# Shaping a nanobody interface against HicB

The target is the pilus assembly protein HicB from Gammaproteobacteria: MKDSDRYHKWVEWSDEDQVYVGKCPDLITGIHGGDPVALYSELCAVVEDVIIHFQAEARSLPAAKVRPMREVA

The starting binder is a nanobody: QVQLQESGGGLVQAGGSLRLSCATSTHLSSLRSMAWFRQAPGKEREFVAVLGVRLSLTDYANSVKNRFTISRDNAKNTVYLQMNSLKPEDTAVYYCAASRRRYITRFPEFYDNWGQGTQVTVSS

Predicted complex (target, then binder):
Amino acid sequence: MKDSDRYHKWVEWSDEDQVYVGKCPDLITGIHGGDPVALYSELCAVVEDVIIHFQAEARSLPAAKVRPMREVA
Amino acid sequence: QVQLQESGGGLVQAGGSLRLSCATSTHLSSLRSMAWFRQAPGKEREFVAVLGVRLSLTDYANSVKNRFTISRDNAKNTVYLQMNSLKPEDTAVYYCAASRRRYITRFPEFYDNWGQGTQVTVSS
């Protein structure tokens, strides 16, 4: 299991910008693209690069706080 | 190397407003994201706000949501931070930062260009 697997990642459509946005809020605010499948692959690669950067600087990874939407009352 | 110059800081009463400006030496379109960070004495530098230059995508620290607004003027190559309902805990040196990375982030180590900072002091 890779370190990046602990962080929730997703791709969504932005009506405002008319483009797909990839998100991983614990590590990045976003990335964008026109092909949602390719964008998810890029998102995973970007998240890996961010983790490698933290590790190269001997810093603790941010906590994985963001979760998939929970059911609410 | 992009040069960033903050302005608009000062002394203000709690509940007041200020608008910070960050002028860049390059066209905003050559950048991917612009962010504001702040640092109070004896504390770590903290994320405030970020915008994606080419998108409507913005993000804010929870402590400033609904009080601060990041915006830009492409014609002036300037990014703004409108700060409303200021509190004493907002007292800090505010820094503008810029990045050309494809992704937008709230972590300061991913920003390669920084301004000198502008002091904001909020009196109680």

Numbering runs sequentially along each chain, not by an antibody scheme. All structures and binding changes here are computed predictions, not laboratory measurements.

The binder's CDR2 loop meets the target's acidic Glu16 and Asp17, along with Thr29 and His32. CDR3 pairs with the backbone of target Thr29 and Gly30 and covers a hydrophobic patch formed by Ile28, Val46, Val50 and Phe54, bordered by Glu42, His53, Glu57 and Arg59. Each variant edits the best binder so far, called the reference.

## The acidic loop and the helix end

Leu55Ile edits a residue resting against target Asp17 and His32. The mutant is predicted to bind more avidly than the start and becomes the reference. Ile55 keeps both partners, while binder Phe110 loses target Phe54, so the contacts do not explain the gain.

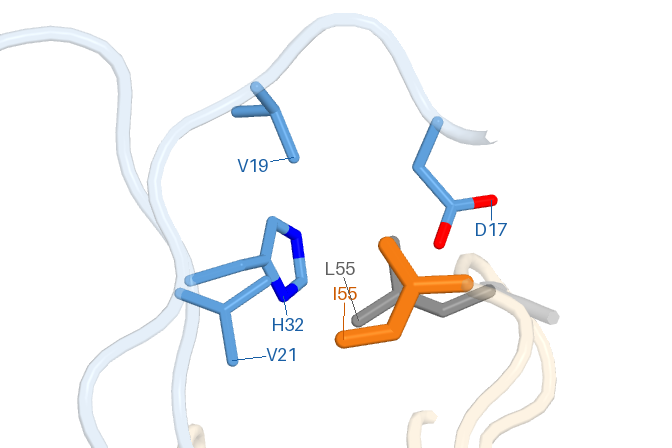
Leu55Ile, with the old side chain gray, the new one orange, and target Asp17, Val19, Val21 and His32 blue. Here and below, any dashes link polar atoms that lie close in one sampled model; the description keeps to bonds found in a majority of the models.

Glu109Asp shortens a side chain that touches target His53 and forms a salt bridge with Arg59. Modelled binding is tighter, and the edit is kept. Asp109 retains both contacts and adds a hydrogen bond to His53, which may outweigh repulsion from nearby target Glu57.

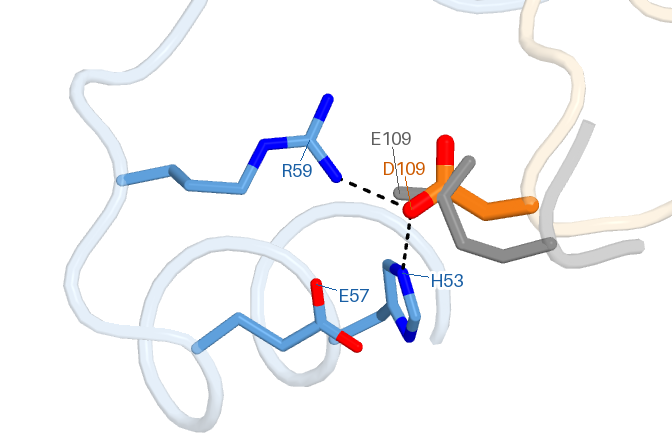
Glu109Asp beside target His53, Glu57 and Arg59.

Ser56Thr adds a methyl group to a residue hydrogen-bonded to target Glu16 and Asp17. Predicted affinity roughly matches the reference, so serine stays. Threonine preserves the bonds and adds packing against Asp17, perhaps offset by binder Leu57 losing target Val21.

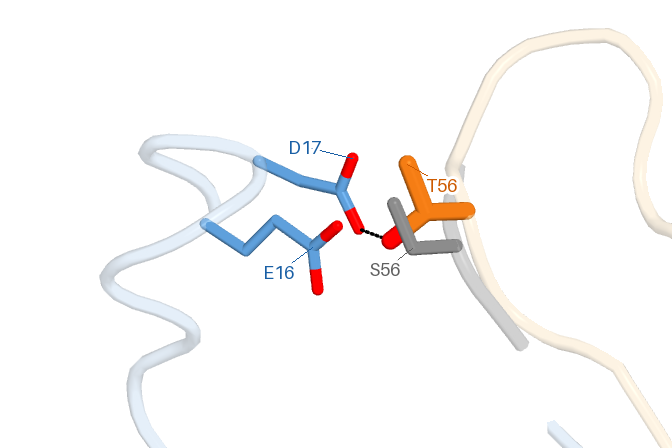
Ser56Thr beside target Glu16 and Asp17.

## The hydrophobic patch and its neighbours

Tyr103Asp/Asp109Thr/Phe110Trp alters the tyrosine covering target Ile28, Ile31, Val46 and Val50, the aspartate paired with Arg59, and the ring against Val50 and His53. The mutant is expected to bind far less avidly. No reliable pose emerges, but placing a charge in a hydrophobic patch and removing a salt bridge are plausible costs.

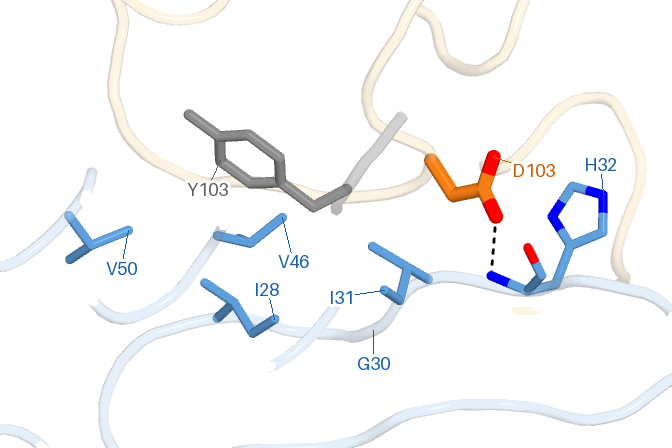
The Tyr103Asp site, with target Ile28, Ile31, Val46 and Val50.

Arg54Lys/Ser56Thr changes an arginine that grazes target His32 and the serine bonded to Glu16 and Asp17. Modelled binding is on par with the reference, which stands. Lys54 rests on His32 and Thr56 keeps the hydrogen bonds, suggesting that these conservative swaps change little that matters.

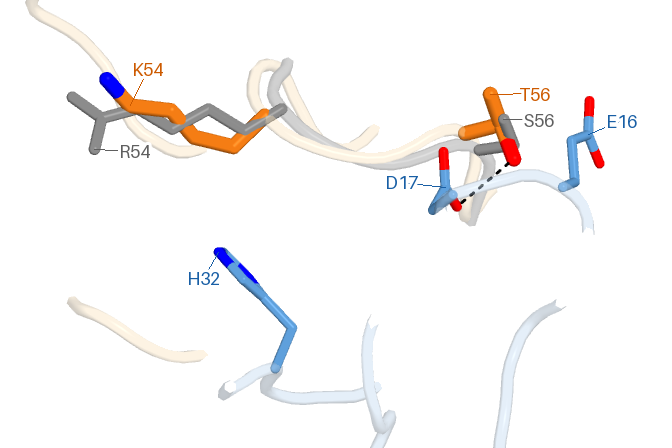
Arg54Lys/Ser56Thr beside target Glu16, Asp17 and His32.

Tyr103Phe/Ile104His/Thr105Asn edits the ring on the patch, the residue paired with the backbone of target Thr29 and Gly30, and a threonine skimming Leu27 and Thr29. Predicted affinity falls sharply. Yet positions 103 and 104 keep their contacts, and Asn105 gains a hydrogen bond to the Leu27 backbone. The contacts leave the loss unexplained, though partly burying the new polar groups could be costly.

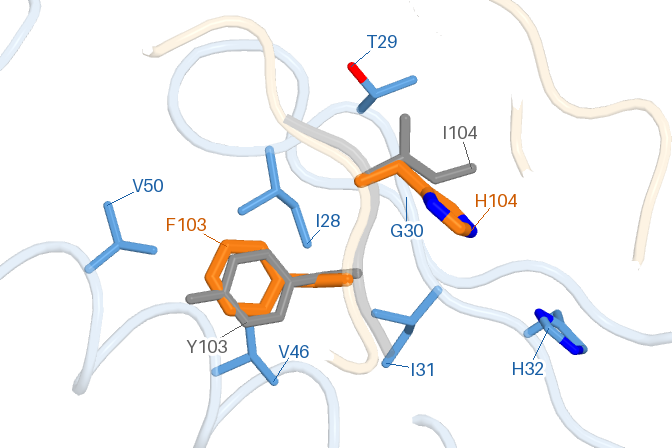
Tyr103Phe/Ile104His with target Ile28, Thr29, Gly30, Val46 and Val50.

Ser56His/Tyr103Phe replaces the serine at the target's acidic loop and removes the hydroxyl from the ring on the patch. The mutant is predicted to bind more avidly, and both edits carry forward. His56 lies against target Glu16 and Asp17, bonding to Asp17, while Phe103 covers Ile28, Val46 and Val50. Histidine may suit the acids and phenylalanine the nonpolar surface, but neither effect is isolated. The previous loss now seems more likely to involve position 104 or 105.

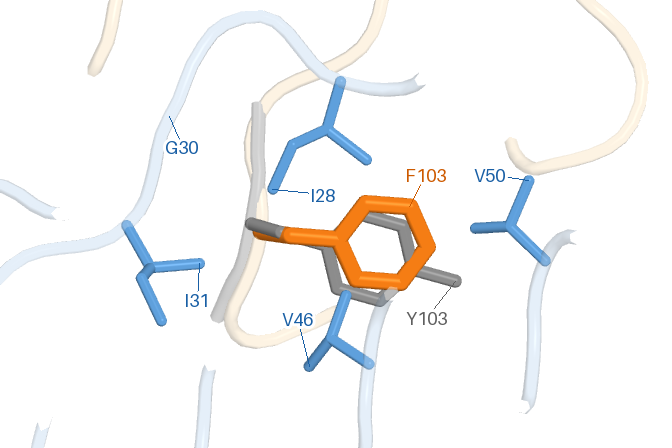
Tyr103Phe among target Ile28, Ile31, Val46 and Val50.

## Around target Thr29 and His32

Asp59Asn/Ile104Leu/Asp109Thr changes two residues hydrogen-bonded to target Thr29 and the partner of target His53 and Arg59. Modelled binding is much looser. Leu104 keeps the backbone pairing, but Asn59 loses its bond, and Thr109 bonds to target His53 and Glu57 without a salt bridge. Binder Arg102 also releases the target His32 backbone. These polar losses probably outweigh some added packing elsewhere.

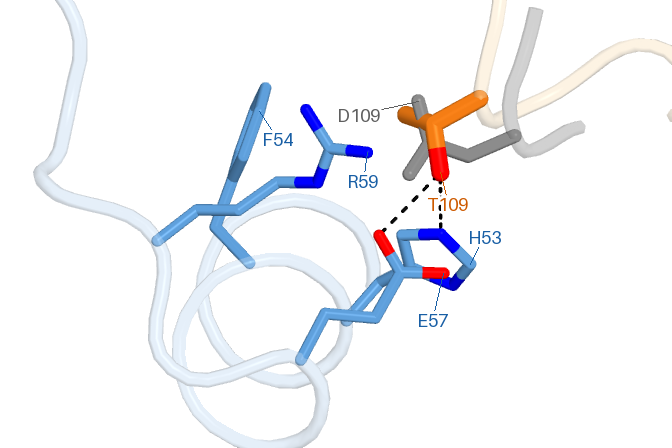
Asp109Thr near target His53, Phe54, Glu57 and Arg59.

Leu57Phe enlarges a side chain lying over target Thr29 and Gly30. Predicted affinity decreases, so leucine stays. The ring keeps those contacts and reaches target Lys23, but binder Asp59 loses its hydrogen bond to Thr29. Extra bulk seems to disturb a useful neighbour.

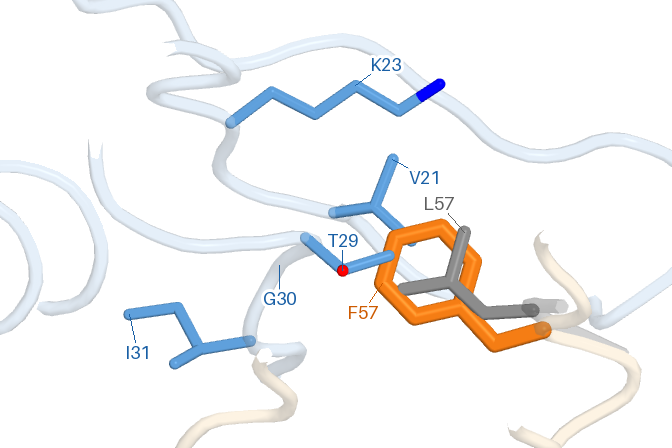
Leu57Phe near target Lys23, Thr29 and Gly30.

Arg54Tyr/Ile55Tyr/Phe103Met replaces a marginal contact with target His32, the isoleucine against Asp17 and His32, and the ring on the patch. The mutant is expected to bind less avidly. Tyr54 finds no lasting partner, Tyr55 adds target Val19, and Met103 keeps both helix valines but loses target Ile28. A flexible methionine may cover the patch less well than a ring.

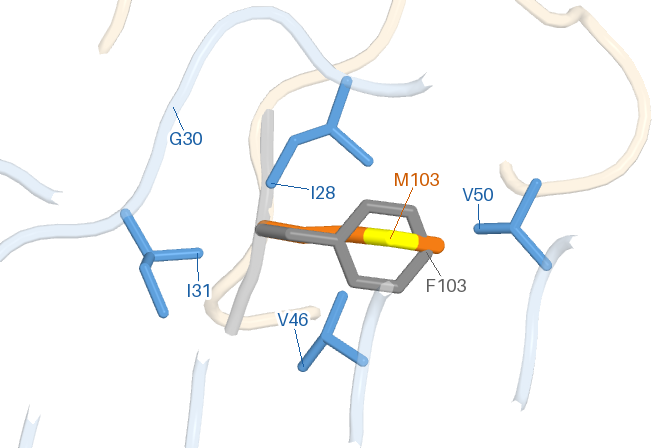
Phe103Met among target Ile28, Val46 and Val50.

Arg102His/Phe110Asn edits the arginine that links target Glu42 and the His32 backbone, and the ring against Val50 and His53. Modelled binding is far looser. His102 hydrogen-bonds to Glu42 and touches target Val46, but the salt bridge and backbone bond are gone, and Asn110 makes no stable contact. Lost reach, charge and hydrophobic cover could all contribute.

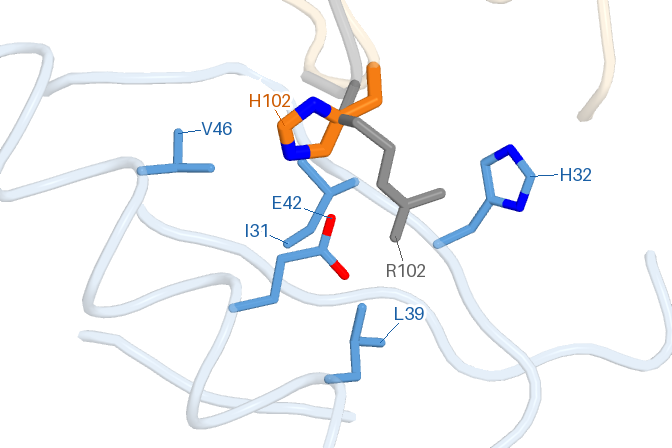
Arg102His near target His32, Glu42 and Val46.

Arg54Gln/Leu57His changes the arginine brushing target His32 and the leucine over Thr29 and Gly30. Predicted affinity drops below the reference. Gln54 bonds to His32, and His57 and the binder Ile104 backbone gain bonds to Thr29. However, Thr29 loses its bond from binder Asp59 and its packing with Ile104. As with Leu57Phe, new contacts apparently fail to repay those displaced.

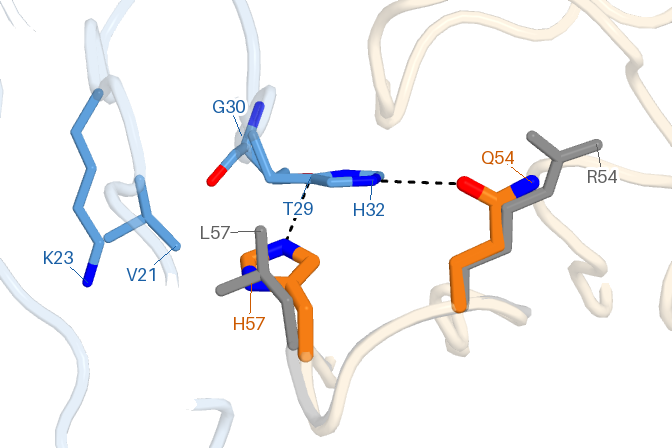
Arg54Gln/Leu57His with target Thr29, Gly30 and His32.

Ile55Arg/Arg102Tyr/Phe103Leu alters the packing at target Asp17 and His32, the salt bridge to Glu42, and the ring on the patch. The mutant is predicted to bind far less avidly. Its placement is too uncertain to read contacts from, although tyrosine cannot supply the charge of Arg102.

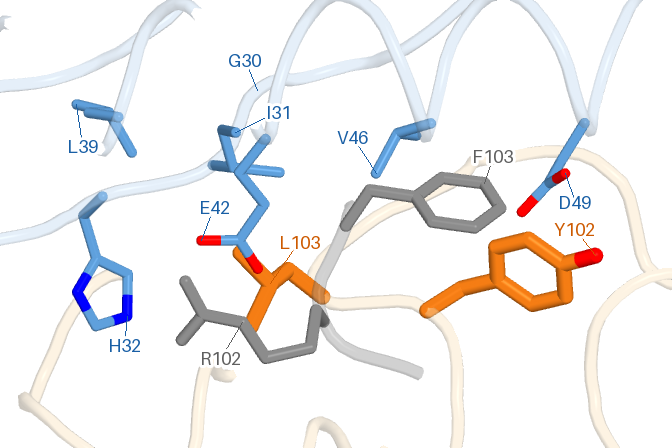
The Arg102Tyr/Phe103Leu sites, with target Ile31, His32, Glu42 and Val46.

Ile55Thr/His56Leu edits the residue against target Asp17 and His32 and the histidine bonded to Asp17. Modelled binding is looser, and the reference stands. Both positions keep their packing partners, but Leu56 bonds to Asp17 only through its backbone, and binder Leu57 trades target Thr29 for Val21. A nonpolar side chain probably suits the acidic loop less well than serine, threonine or histidine.

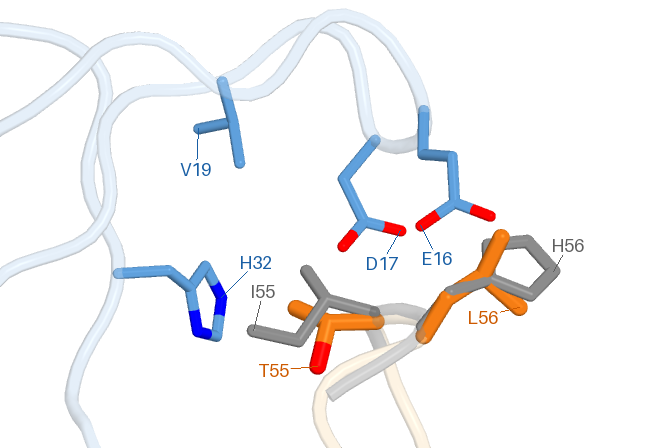
Ile55Thr/His56Leu beside target Glu16, Asp17 and His32.

## Between target Ile28 and the helix

Arg54Trp/Thr105Ile/Phe107Val changes the arginine grazing target His32, the threonine skimming Leu27 and Thr29, and a ring against Leu27 and Phe54. Predicted affinity increases, and all three edits enter the reference. Trp54 remains peripheral and Val107 keeps only Phe54, while Ile105 settles against target Ile28 and Val50. Binder Phe103 gives up Val50, and Arg102 gains target Ile31. New hydrophobic packing at 105 is a plausible cause, though no variant separates the three edits.

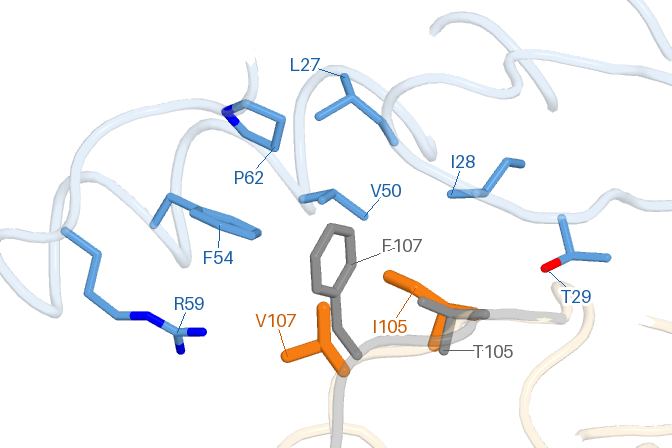
Thr105Ile/Phe107Val among target Leu27, Ile28, Val50 and Phe54.

Ile105Lys replaces the side chain against target Ile28 and Val50. The mutant is expected to bind far less avidly, so isoleucine stays. There is no dependable pose, but this single edit suggests that the nonpolar site tolerates a long, charged side chain poorly.

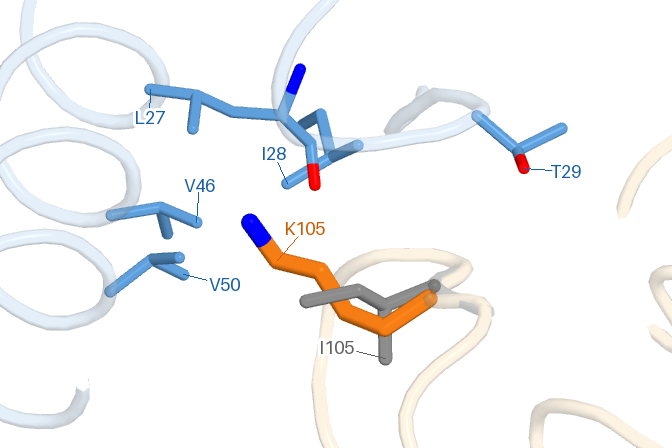
Ile105Lys laid onto the reference pose, with target Ile28, Val46 and Val50.

Ile55Phe/Arg102Pro/Phe103Tyr edits the contact with target Asp17 and His32, the bridge to Glu42, and the ring over Ile28, Ile31 and Val46. Modelled binding is much looser, again without a trustworthy pose. Proline removes a charge and constrains the backbone, which may matter, but its share of the loss is unknown.

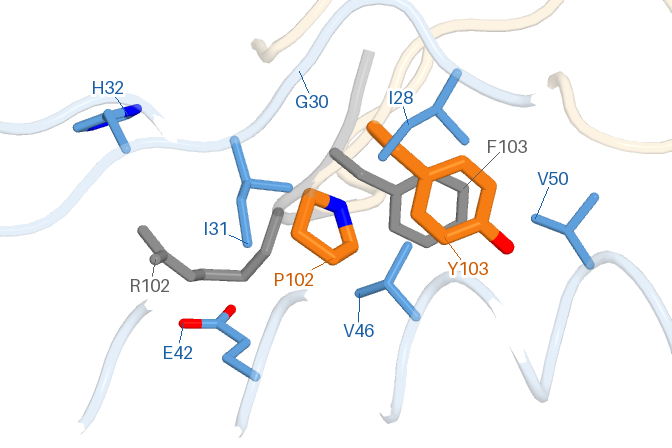
The Arg102Pro/Phe103Tyr sites, with target Ile28, Ile31, His32, Glu42 and Val46.

## The whole interface

The best design carries Arg54Trp/Leu55Ile/Ser56His/Tyr103Phe/Thr105Ile/Phe107Val/Glu109Asp and is predicted to bind far better than the start.

Its sequence is: QVQLQESGGGLVQAGGSLRLSCATSTHLSSLRSMAWFRQAPGKEREFVAVLGVWIHLTDYANSVKNRFTISRDNAKNTVYLQMNSLKPEDTAVYYCAASRRRFIIRVPDFYDNWGQGTQVTVSS

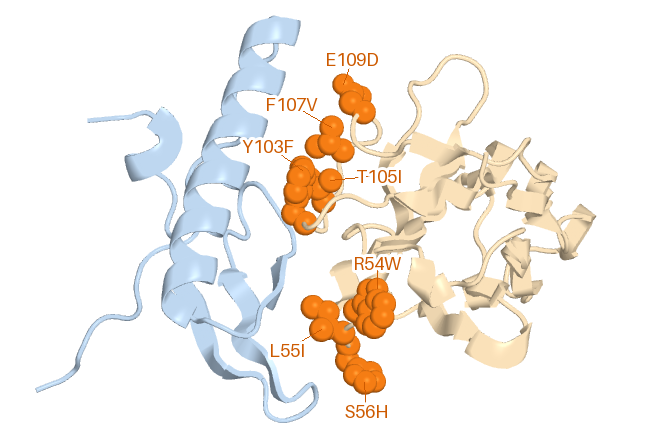
The final complex, with the target pale blue, the binder pale orange, and side chains that differ from the start as orange spheres.

In CDR3, the predictions favor hydrophobic cover for the target's Ile28 and helix face: an aromatic ring at binder position 103, isoleucine at 105, and nonpolar residues at 107 and 110. Polar anchors surround this core. Binder Arg102 holds target Glu42 and the His32 backbone, Ile104 pairs with the backbone of target Thr29 and Gly30, and the short acid Asp109 meets target His53 and Arg59.

In CDR2, they favor isoleucine at 55, a hydrogen-bonding side chain at 56, and leucine at 57, which leaves binder Asp59 bonded to target Thr29. Position 54 appears permissive.

They disfavor lysine at 105 and rings at 57. Combined edits also argue, less directly, against charge at 103, replacing Arg102, or removing the acid at 109. An added contact is a poor guide on its own, so check what it displaces.